# Shaping a small binder for a carboxymuconolactone decarboxylase-like protein

The target is a bacterial protein containing a carboxymuconolactone decarboxylase-like domain. Its binding site is mostly helical, with aromatic and methionine side chains bordered by polar residues and loops.

Target sequence: MSSRINMATTDAAAYKAMMGLEGYLQTISLNHIQKELIKIRASQINGCAFCLDMHTKDAVKYGETPQRIYLLNAWREALELFTEEEQVLLAMTEEITLINQKGLTEETYQKAKTFFDDQQIAQIIMAIVTINAWNRIAISTHLPIMK

The starting design is a 94-residue minibinder: GLSREERRRRRRARFYRNKARRILRRMARAAERNPDTLSAFTRIEYYFLDFMSSDEGEDADDLKSFARLLKELARDNGLLDDDDDDDDDDFDDD

A model of the two together, with the target as the first chain:
């Protein structure tokens, strides 16, 4: 895979804008595991190895188990490993990442409202948008995995 | 070998490379103390390592600019540690 630009050095203003979204995500009411589940699932769907490498390591540092990471791509066949709240986060992540299929379906949105208030739903949407943006940047710039 | 100017460019590049590494190490320690900042730190670390593996990571001006960016990101993302003294040094052109 050919080497391309590094966003941080090529357009520092663009990189700082993206890091501003990371700063926002530090303040939202989702816990660290919820955030990493969203990031890992989106990165699996988009095929972003750079982001998968990063976020699976971060998830383990936050206390995530390897088994949940290994089975996350197949979470619908492993429901006993994920809480109902986590299942909704994963469904939202899939639907918003694959936005051109059905978008965020009414069924998923209404189920989210049973666990999260309006502000939290906005925060979940923004977490999903942010990781999708990072996935697109990393893939488009051919960022390699570390080591 | 190397000309006088090439030796100076390499010394200057080494200086700013070491400065950037010191800043990153302090950010890592800050992230260890505040897990809320870990995700931001990891993102910055991964981009820094990619930069260091590229041709830009050999150029002193690019390294100086990246070290400056690291300090800004540390401030903006709560990744500052207890010591500011290393942040003011510049390469001695004499």
């Amino acid at each position: 895979m050919s080497s391309r630009i590094n966003m941080a050095t090529t357009d520092a203003a663009a990189y700082k804008a993206m890091m501003g979204l990371e700063g926002y995500l530090q303040t939202i009411s989702l816990n660290h595991i919820q955030k990493e589940l969203i990031k890992i699932r989106a990165s699996q769907i988009n095929g972003c190895a750079f982001c998968l490498d990063m976020h699976t390591k971060d998830a383990v540092k936050y206390g995530e188990t390897p088994q949940r990471i290994y089975l996350l791509n197949a979470w619908r066949e492993a429901l006993e490993l994920f809480t109902e709240e986590e299942q909704v986060l994963l469904a939202m992540t899939e639907e918003i990442t694959l936005i051109n299929q059905k978008g965020l379906t009414e069924e998923t949105y209404q189920k989210a409202k049973t666990f999260f208030d309006d502000q939290q739903i906005a925060q979940i949407i923004m977490a999903i948008v942010t990781i999708n943006a990072w996935n697109r940047i990393a893939i488009s710039t051919h960022l390699p995995i570390m080591k | 070998g190397l000309s006088r100017e090439e030796r100076r460019r390499r010394r200057r590049a080494r200086f700013y490379r070491n400065k950037a590494r010191r800043i990153l190490r302090r950010m890592a320690r800050a992230a260890e103390r505040n897990p809320d900042t870990l995700s931001a730190f990891t993102r910055i670390e991964y981009y820094f390592l990619d930069f260091m593996s590229s041709d830009e990571g050999e150029d002193a001006d690019d390294l100086k600019s990246f070290a400056r960016l690291l300090k800004e990101l540390a401030r903006d993302n709560g990744l500052l540690d207890d010591d500011d003294d290393d942040d003011d040094d510049d390469f001695d052109d004499d």

The binder's second helix lies across target Met19, Phe50, Met54 and Trp134, while its third runs along target Ala8, Tyr15 and Lys16. All structures and binding changes here are computed, and none is confirmed by measurement.

Every substitution is in the binder. Each variant is compared with the baseline, the best design so far.

## Serine in place of Thr42, isoleucine in place of Arg43

Is this second-helix pair better, worse or a tie?

Result: Better, by prediction. Ser42 keeps threonine's hydrogen bond to target Asp58. Ile43 gives up arginine's bond to target His55, but still touches Met19, Met54 and Trp134 and adds packing against Tyr15 and Glu22. This greasy patch plausibly prefers a hydrocarbon to a charge, though neither substitution is tested alone. Both enter the baseline.

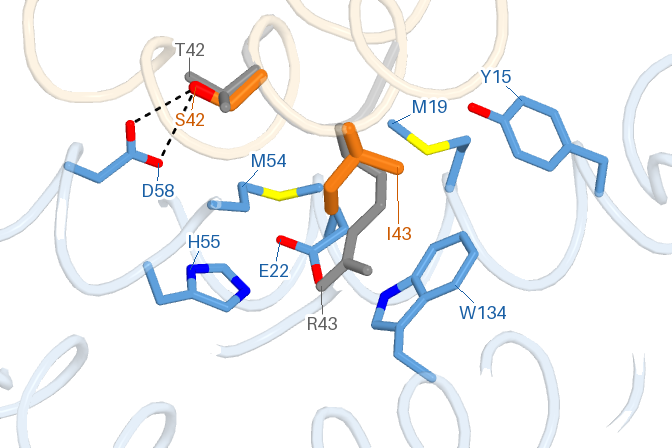
Ile43 and Ser42 near target Met19, Met54, Asp58 and Trp134, with old side chains gray, new ones orange and target residues blue. The close-ups each come from a single predicted structure, whose polar contacts are dashed; the text goes by what most predictions agree on, which may be fewer bonds.

## Alanine in place of Ser42 and Glu72, valine in place of Leu73

Good idea or bad idea for binding?

Result: Predicted binding drops. Ala42 cannot hydrogen-bond to target Asp58, and Ala72 loses the salt bridge to target Lys16. Val73 keeps leucine's partners, so the missing polar links are the likelier cause.

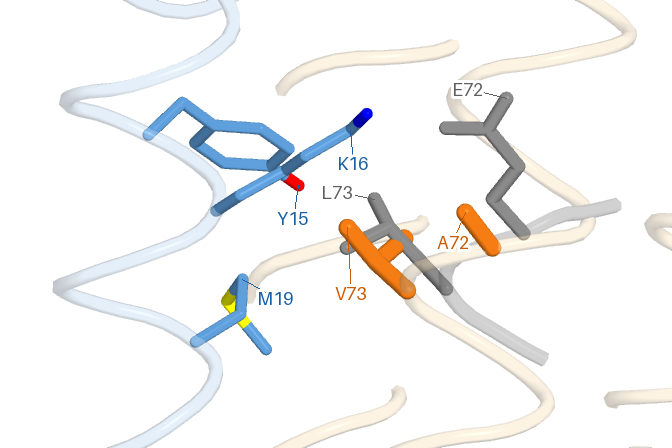
Val73 and Ala72 beside target Tyr15, Lys16 and Met19.

## Isoleucine in place of Leu38, alanine in place of Leu69

If the baseline acquires these, which way does binding move?

Result: Sharply downward, most likely. Ile38 loses touch with target Lys61, and on the third helix Ala69 no longer reaches target Ala8 or Lys16. Thinner packing on both helices may explain the fall.

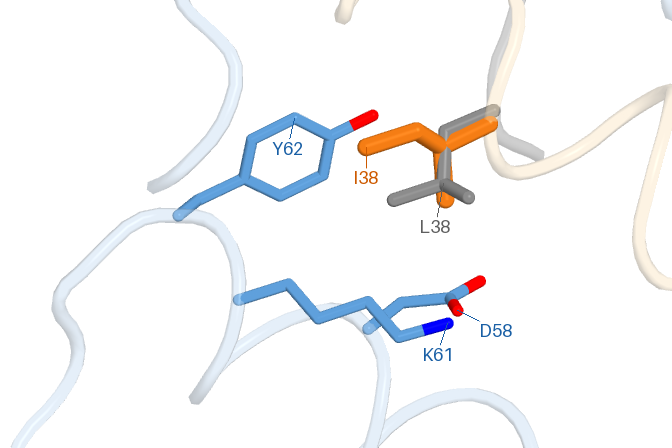
Isoleucine in place of Leu38, near target Asp58, Lys61 and Tyr62.

## Phenylalanine in place of Tyr47, arginine in place of Glu56, lysine in place of Glu72

What happens to binding with these three?

Result: It probably deteriorates a great deal. Phe47 retains tyrosine's packing but loses the hydrogen bond to target Asn6. Lys72 puts a positive charge beside target Lys16, where a salt bridge had been. These changes appear to outweigh the extra bonds that Arg56, in the loop, makes to target Thr9 and Thr10.

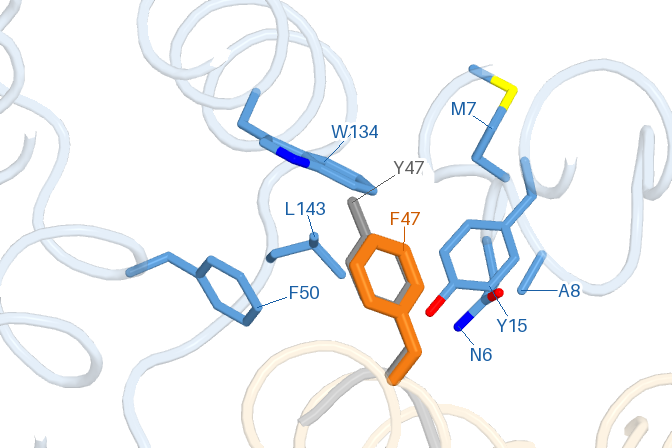
Phenylalanine in place of Tyr47, among target Asn6, Tyr15, Phe50 and Trp134.

## Asparagine in place of Asp55, alanine in place of Leu73

What is the expected outcome against the baseline?

Result: Binding is likely impaired. Loop residue Asp55 hardly meets the target to begin with. Leu73, however, rests on target Tyr15 and Met19, which alanine only grazes, so lost hydrophobic cover is the more plausible explanation.

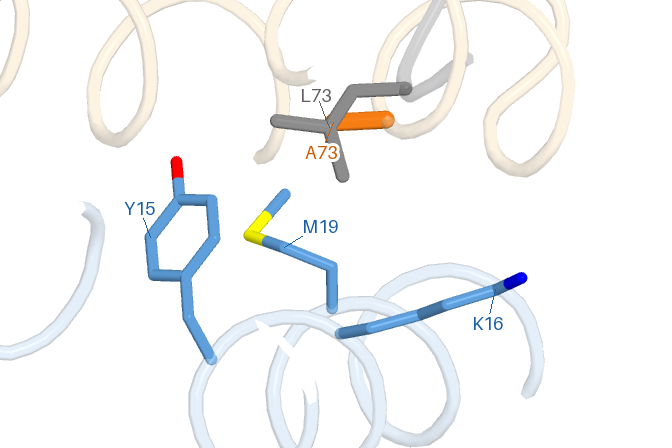
Alanine in place of Leu73, facing target Tyr15, Lys16 and Met19.

## Alanine in place of Ile44, phenylalanine in place of Leu69

Better, worse or level?

Result: Worse, as modelled. Ala44 lets go of target Met19. Phe69 adds target Ala12 and Tyr15 to leucine's partners, but neighbouring Tyr47 on the binder loses its hold on target Phe50 and its bond to Asn6. The larger ring may be disturbing the fit nearby.

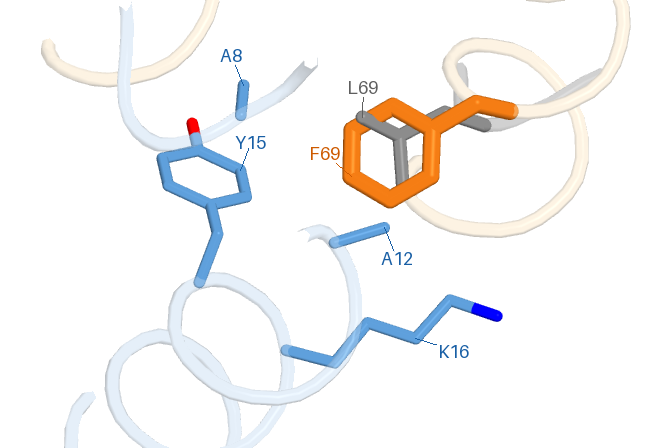
Phenylalanine in place of Leu69, near target Ala8, Ala12, Tyr15 and Lys16.

## Arginine in place of Tyr47, phenylalanine in place of Leu69

Does this pairing help or hurt?

Result: It is predicted to hurt. Arg47 finds a hydrogen bond to target Thr9 but abandons Phe50, Trp134 and Leu143, while Phe69 touches only target Tyr15. A flexible, charged chain seems a poor stand-in for a ring in this hydrophobic pocket.

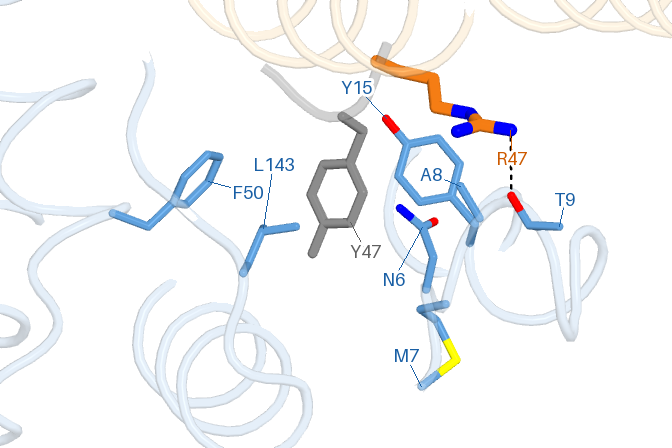
Arginine in place of Tyr47, with target Thr9, Tyr15, Phe50 and Leu143.

## Aspartate in place of Tyr47, isoleucine in place of Leu69

Where would these two take binding?

Result: Steeply down, in all likelihood. Short, charged Asp47 keeps only target Tyr15 of tyrosine's partners, presumably leaving the pocket unfilled. Ile69 merely brushes the target, suggesting that leucine's shape matters as well as its greasiness.

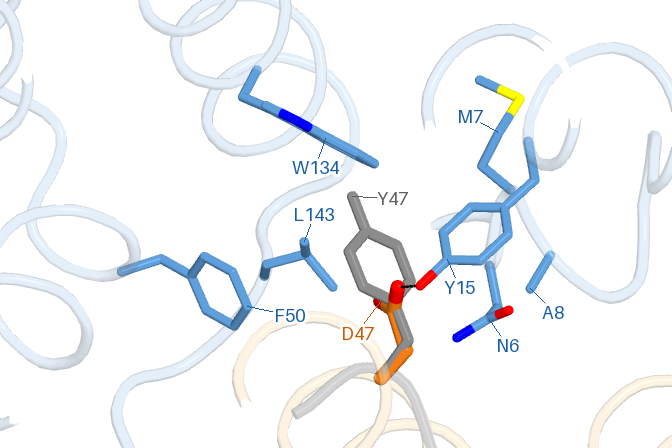
Aspartate in place of Tyr47, near target Tyr15, Phe50 and Trp134.

## Phenylalanine in place of Pro35, aspartate in place of Phe51

How does binding respond to this pair?

Result: It probably weakens severely. In the baseline, Pro35 makes a backbone hydrogen bond with target Tyr62 and Phe51 rests on target Thr9. The variant has no reliably modelled binding position, so contacts cannot explain the outcome.

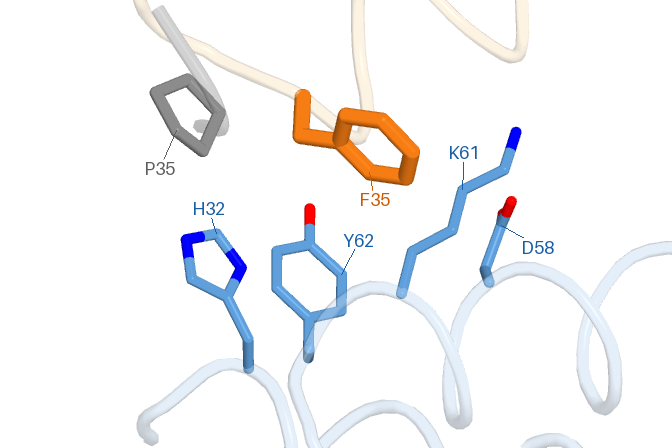
Phenylalanine in place of Pro35, with target His32, Lys61 and Tyr62.

## Aspartate in place of Leu38, tryptophan in place of Ser42

How should this variant compare with the baseline?

Result: It likely binds less well. Asp38 gains a salt bridge to target Lys61, but Trp42 forfeits the hydrogen bond to target Asp58. One helical turn along, binder Tyr46 loses target Asp53 and Met54, hinting that tryptophan crowds it.

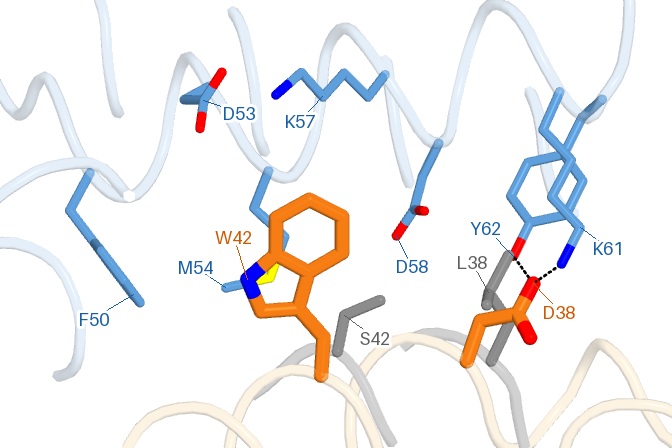
Asp38 and Trp42 near target Met54, Lys57, Asp58, Lys61 and Tyr62.

## Valine in place of Tyr46, methionine in place of Tyr47

A win, a loss or a draw?

Result: A large predicted loss. Val46 keeps target Phe50 and Met54 but loses Met146 and the hydrogen bond to Asp53. Met47 holds only target Ala8 and Tyr15. Being hydrophobic seems insufficient without the tyrosines' reach and hydrogen bonding.

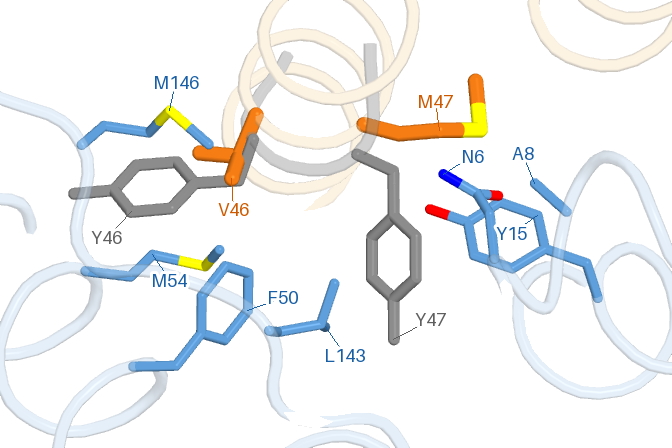
Val46 and Met47 near target Tyr15, Phe50, Met54 and Met146.

## Isoleucine in place of Pro35, alanine in place of Asp50, phenylalanine in place of Asn77

Is this trio a good idea?

Result: Yes, predicted affinity rises. Ile35 packs against target Tyr62 instead of hydrogen-bonding to it. Ala50 trades target Asn6 and Leu143 for Pro144, removing a charge beside a nonpolar loop. On the third helix, Phe77 covers target Met19, Glu22, Gly23 and Gln26, where asparagine made only glancing contact. Added nonpolar packing plausibly helps, though the credit cannot be divided. All three join the baseline.

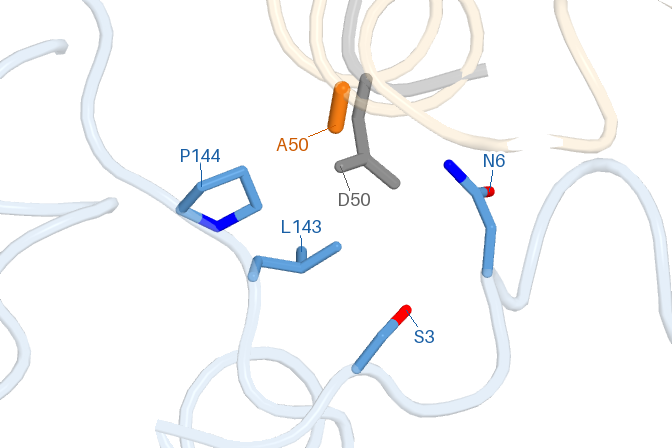
Alanine in place of Asp50, near target Asn6, Leu143 and Pro144.

## Glutamine in place of Leu49, threonine in place of Asp85

Which way would these push binding?

Result: Probably nowhere. Gln49 leans on target Met146 as leucine does, and loop position 85 has no lasting target contact with either side chain. The baseline stays.

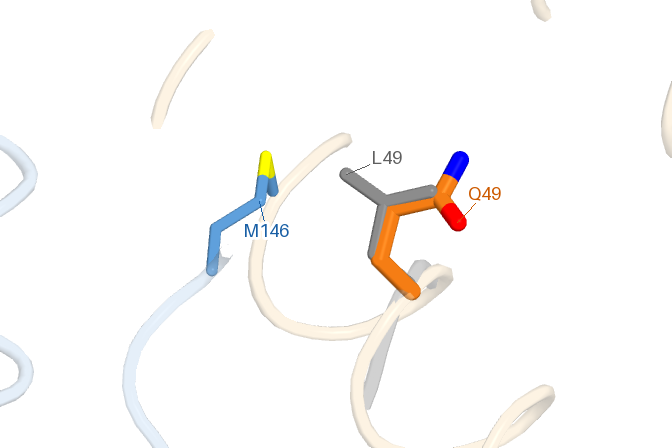
Glutamine in place of Leu49, beside target Met146.

## Glutamine in place of Leu49, aspartate in place of Glu56

What becomes of binding here?

Result: It probably stays level. Gln49 again keeps target Met146. The shorter Asp56 loses the hydrogen bond to target Thr9, which seems dispensable, perhaps because water can replace it.

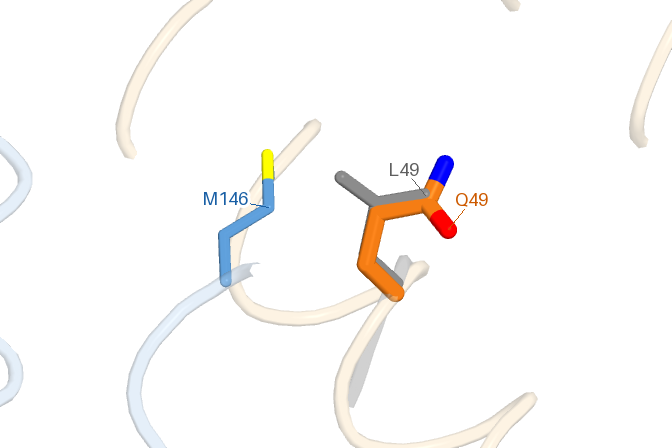
Target Met146 with glutamine in place of binder Leu49.

## Alanine in place of Ser53, aspartate in place of Glu56, glycine in place of Ala74

What is the forecast relative to the baseline?

Result: Binding is likely comparable. Ser53 only skims target Pro144, Ala74 has no stable target partner, and none of the replacements holds the target. The bond to target Thr9 again goes without apparent cost.

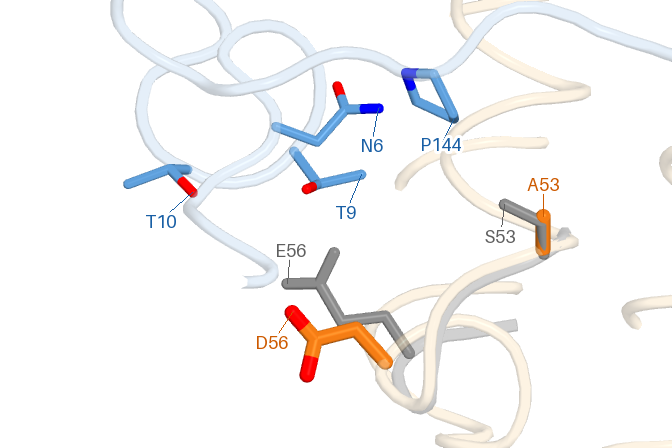
Asp56 and Ala53 with target Asn6, Thr9, Thr10 and Pro144.

## Tyrosine in place of Ile35, leucine in place of Ala50, glutamine in place of Phe77

Is this one better, worse or tied?

Result: Worse, by prediction. Tyr35 and Leu50 keep their target partners and add interactions. Gln77 replaces much of the ring's packing with hydrogen bonds to target Met19, Gly23 and Gln26, while binder Asp36, Ser39 and Ile43 each lose a backbone bond. The new bonds may not repay the cost of shedding water, though any of the three substitutions could be responsible.

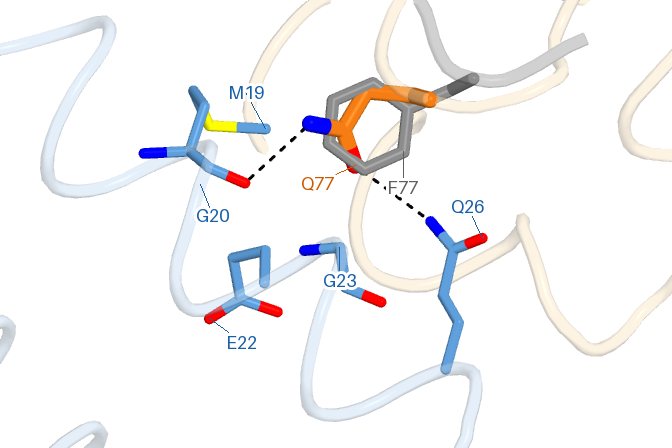
Glutamine in place of Phe77, near target Met19, Glu22, Gly23 and Gln26.

## Glutamine in place of Leu49, asparagine in place of Ser53, histidine in place of Glu56

Good move or bad move?

Result: Neither, really; modelled binding holds steady. Gln49 still meets target Met146, while Asn53 and His56 make no persistent target contact. These edge positions appear tolerant.

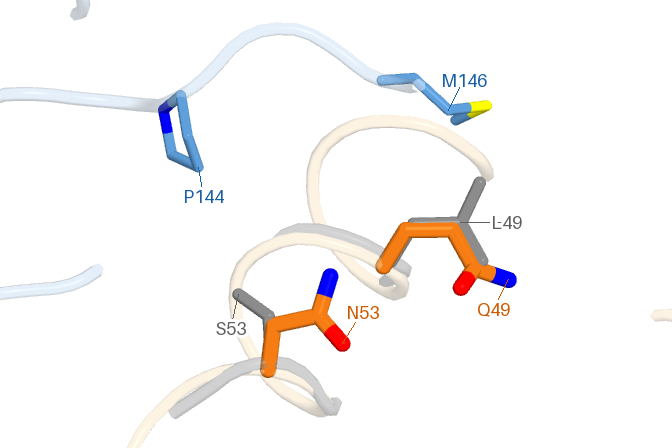
Gln49 and Asn53 with target Pro144 and Met146.

## Lysine in place of Phe41, aspartate in place of Glu56

Would binding move up or down with these?

Result: It most likely stays flat. Phe41 has no regular target contact, and Lys41 brings a like charge near target Lys61 with no evident penalty, perhaps because both can stay hydrated. Asp56 once more releases target Thr9.

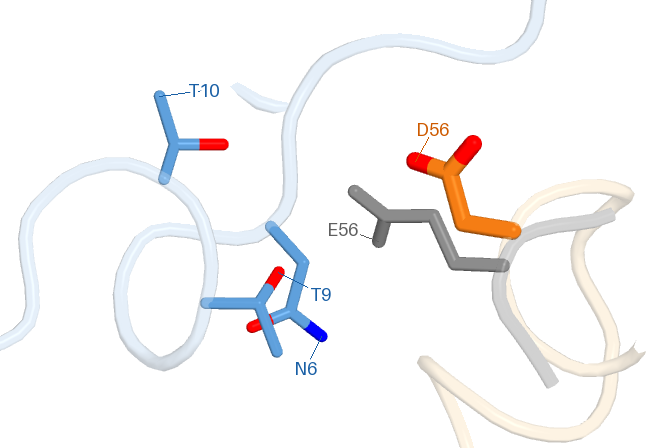
Aspartate in place of Glu56, with target Asn6, Thr9 and Thr10.

## What this target wants

The best design carries Ile35, Ser42, Ile43, Ala50 and Phe77. It has a confidently modelled interface and is predicted to bind far better than the start.

Final sequence: GLSREERRRRRRARFYRNKARRILRRMARAAERNIDTLSAFSIIEYYFLAFMSSDEGEDADDLKSFARLLKELARDFGLLDDDDDDDDDDFDDD

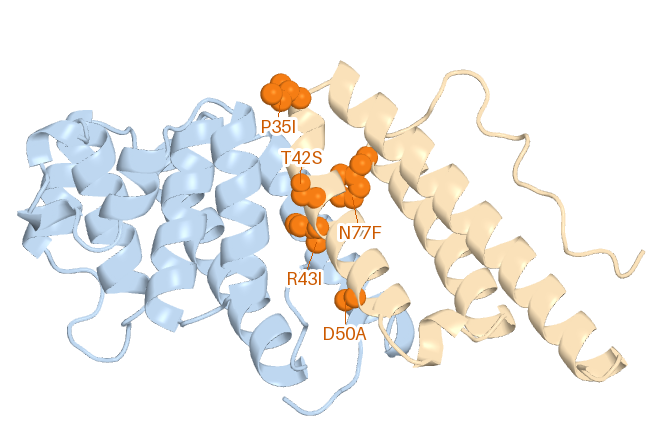
The final complex, with the target pale blue, the binder pale orange and side chains that differ from the start as orange spheres.

Because substitutions come in groups, lessons about single positions are inferences. The predictions favor a hydrophobic centre: binder Tyr46 against target Phe50 and Met54, Tyr47 in the pocket lined by target Tyr15, Phe50 and Trp134, and Ile43 against target Met19 and Met54. Around it, they favor binder leucines at 38, 69 and 73, isoleucines at 35 and 44, a small alanine at 50 and an aromatic ring at 77.

The polar links that appear worth keeping join binder Ser42 to target Asp58, binder Tyr46 to target Asp53, and binder Glu72 to target Lys16. Binder positions 41, 49, 53, 56, 74 and 85 tolerate the replacements tried.

The predictions argue against replacing either central tyrosine, putting bulk at 42, shrinking the packing leucines or facing target Lys16 with a positive charge. Extra hydrogen bonds seldom seem to compensate when the central packing suffers.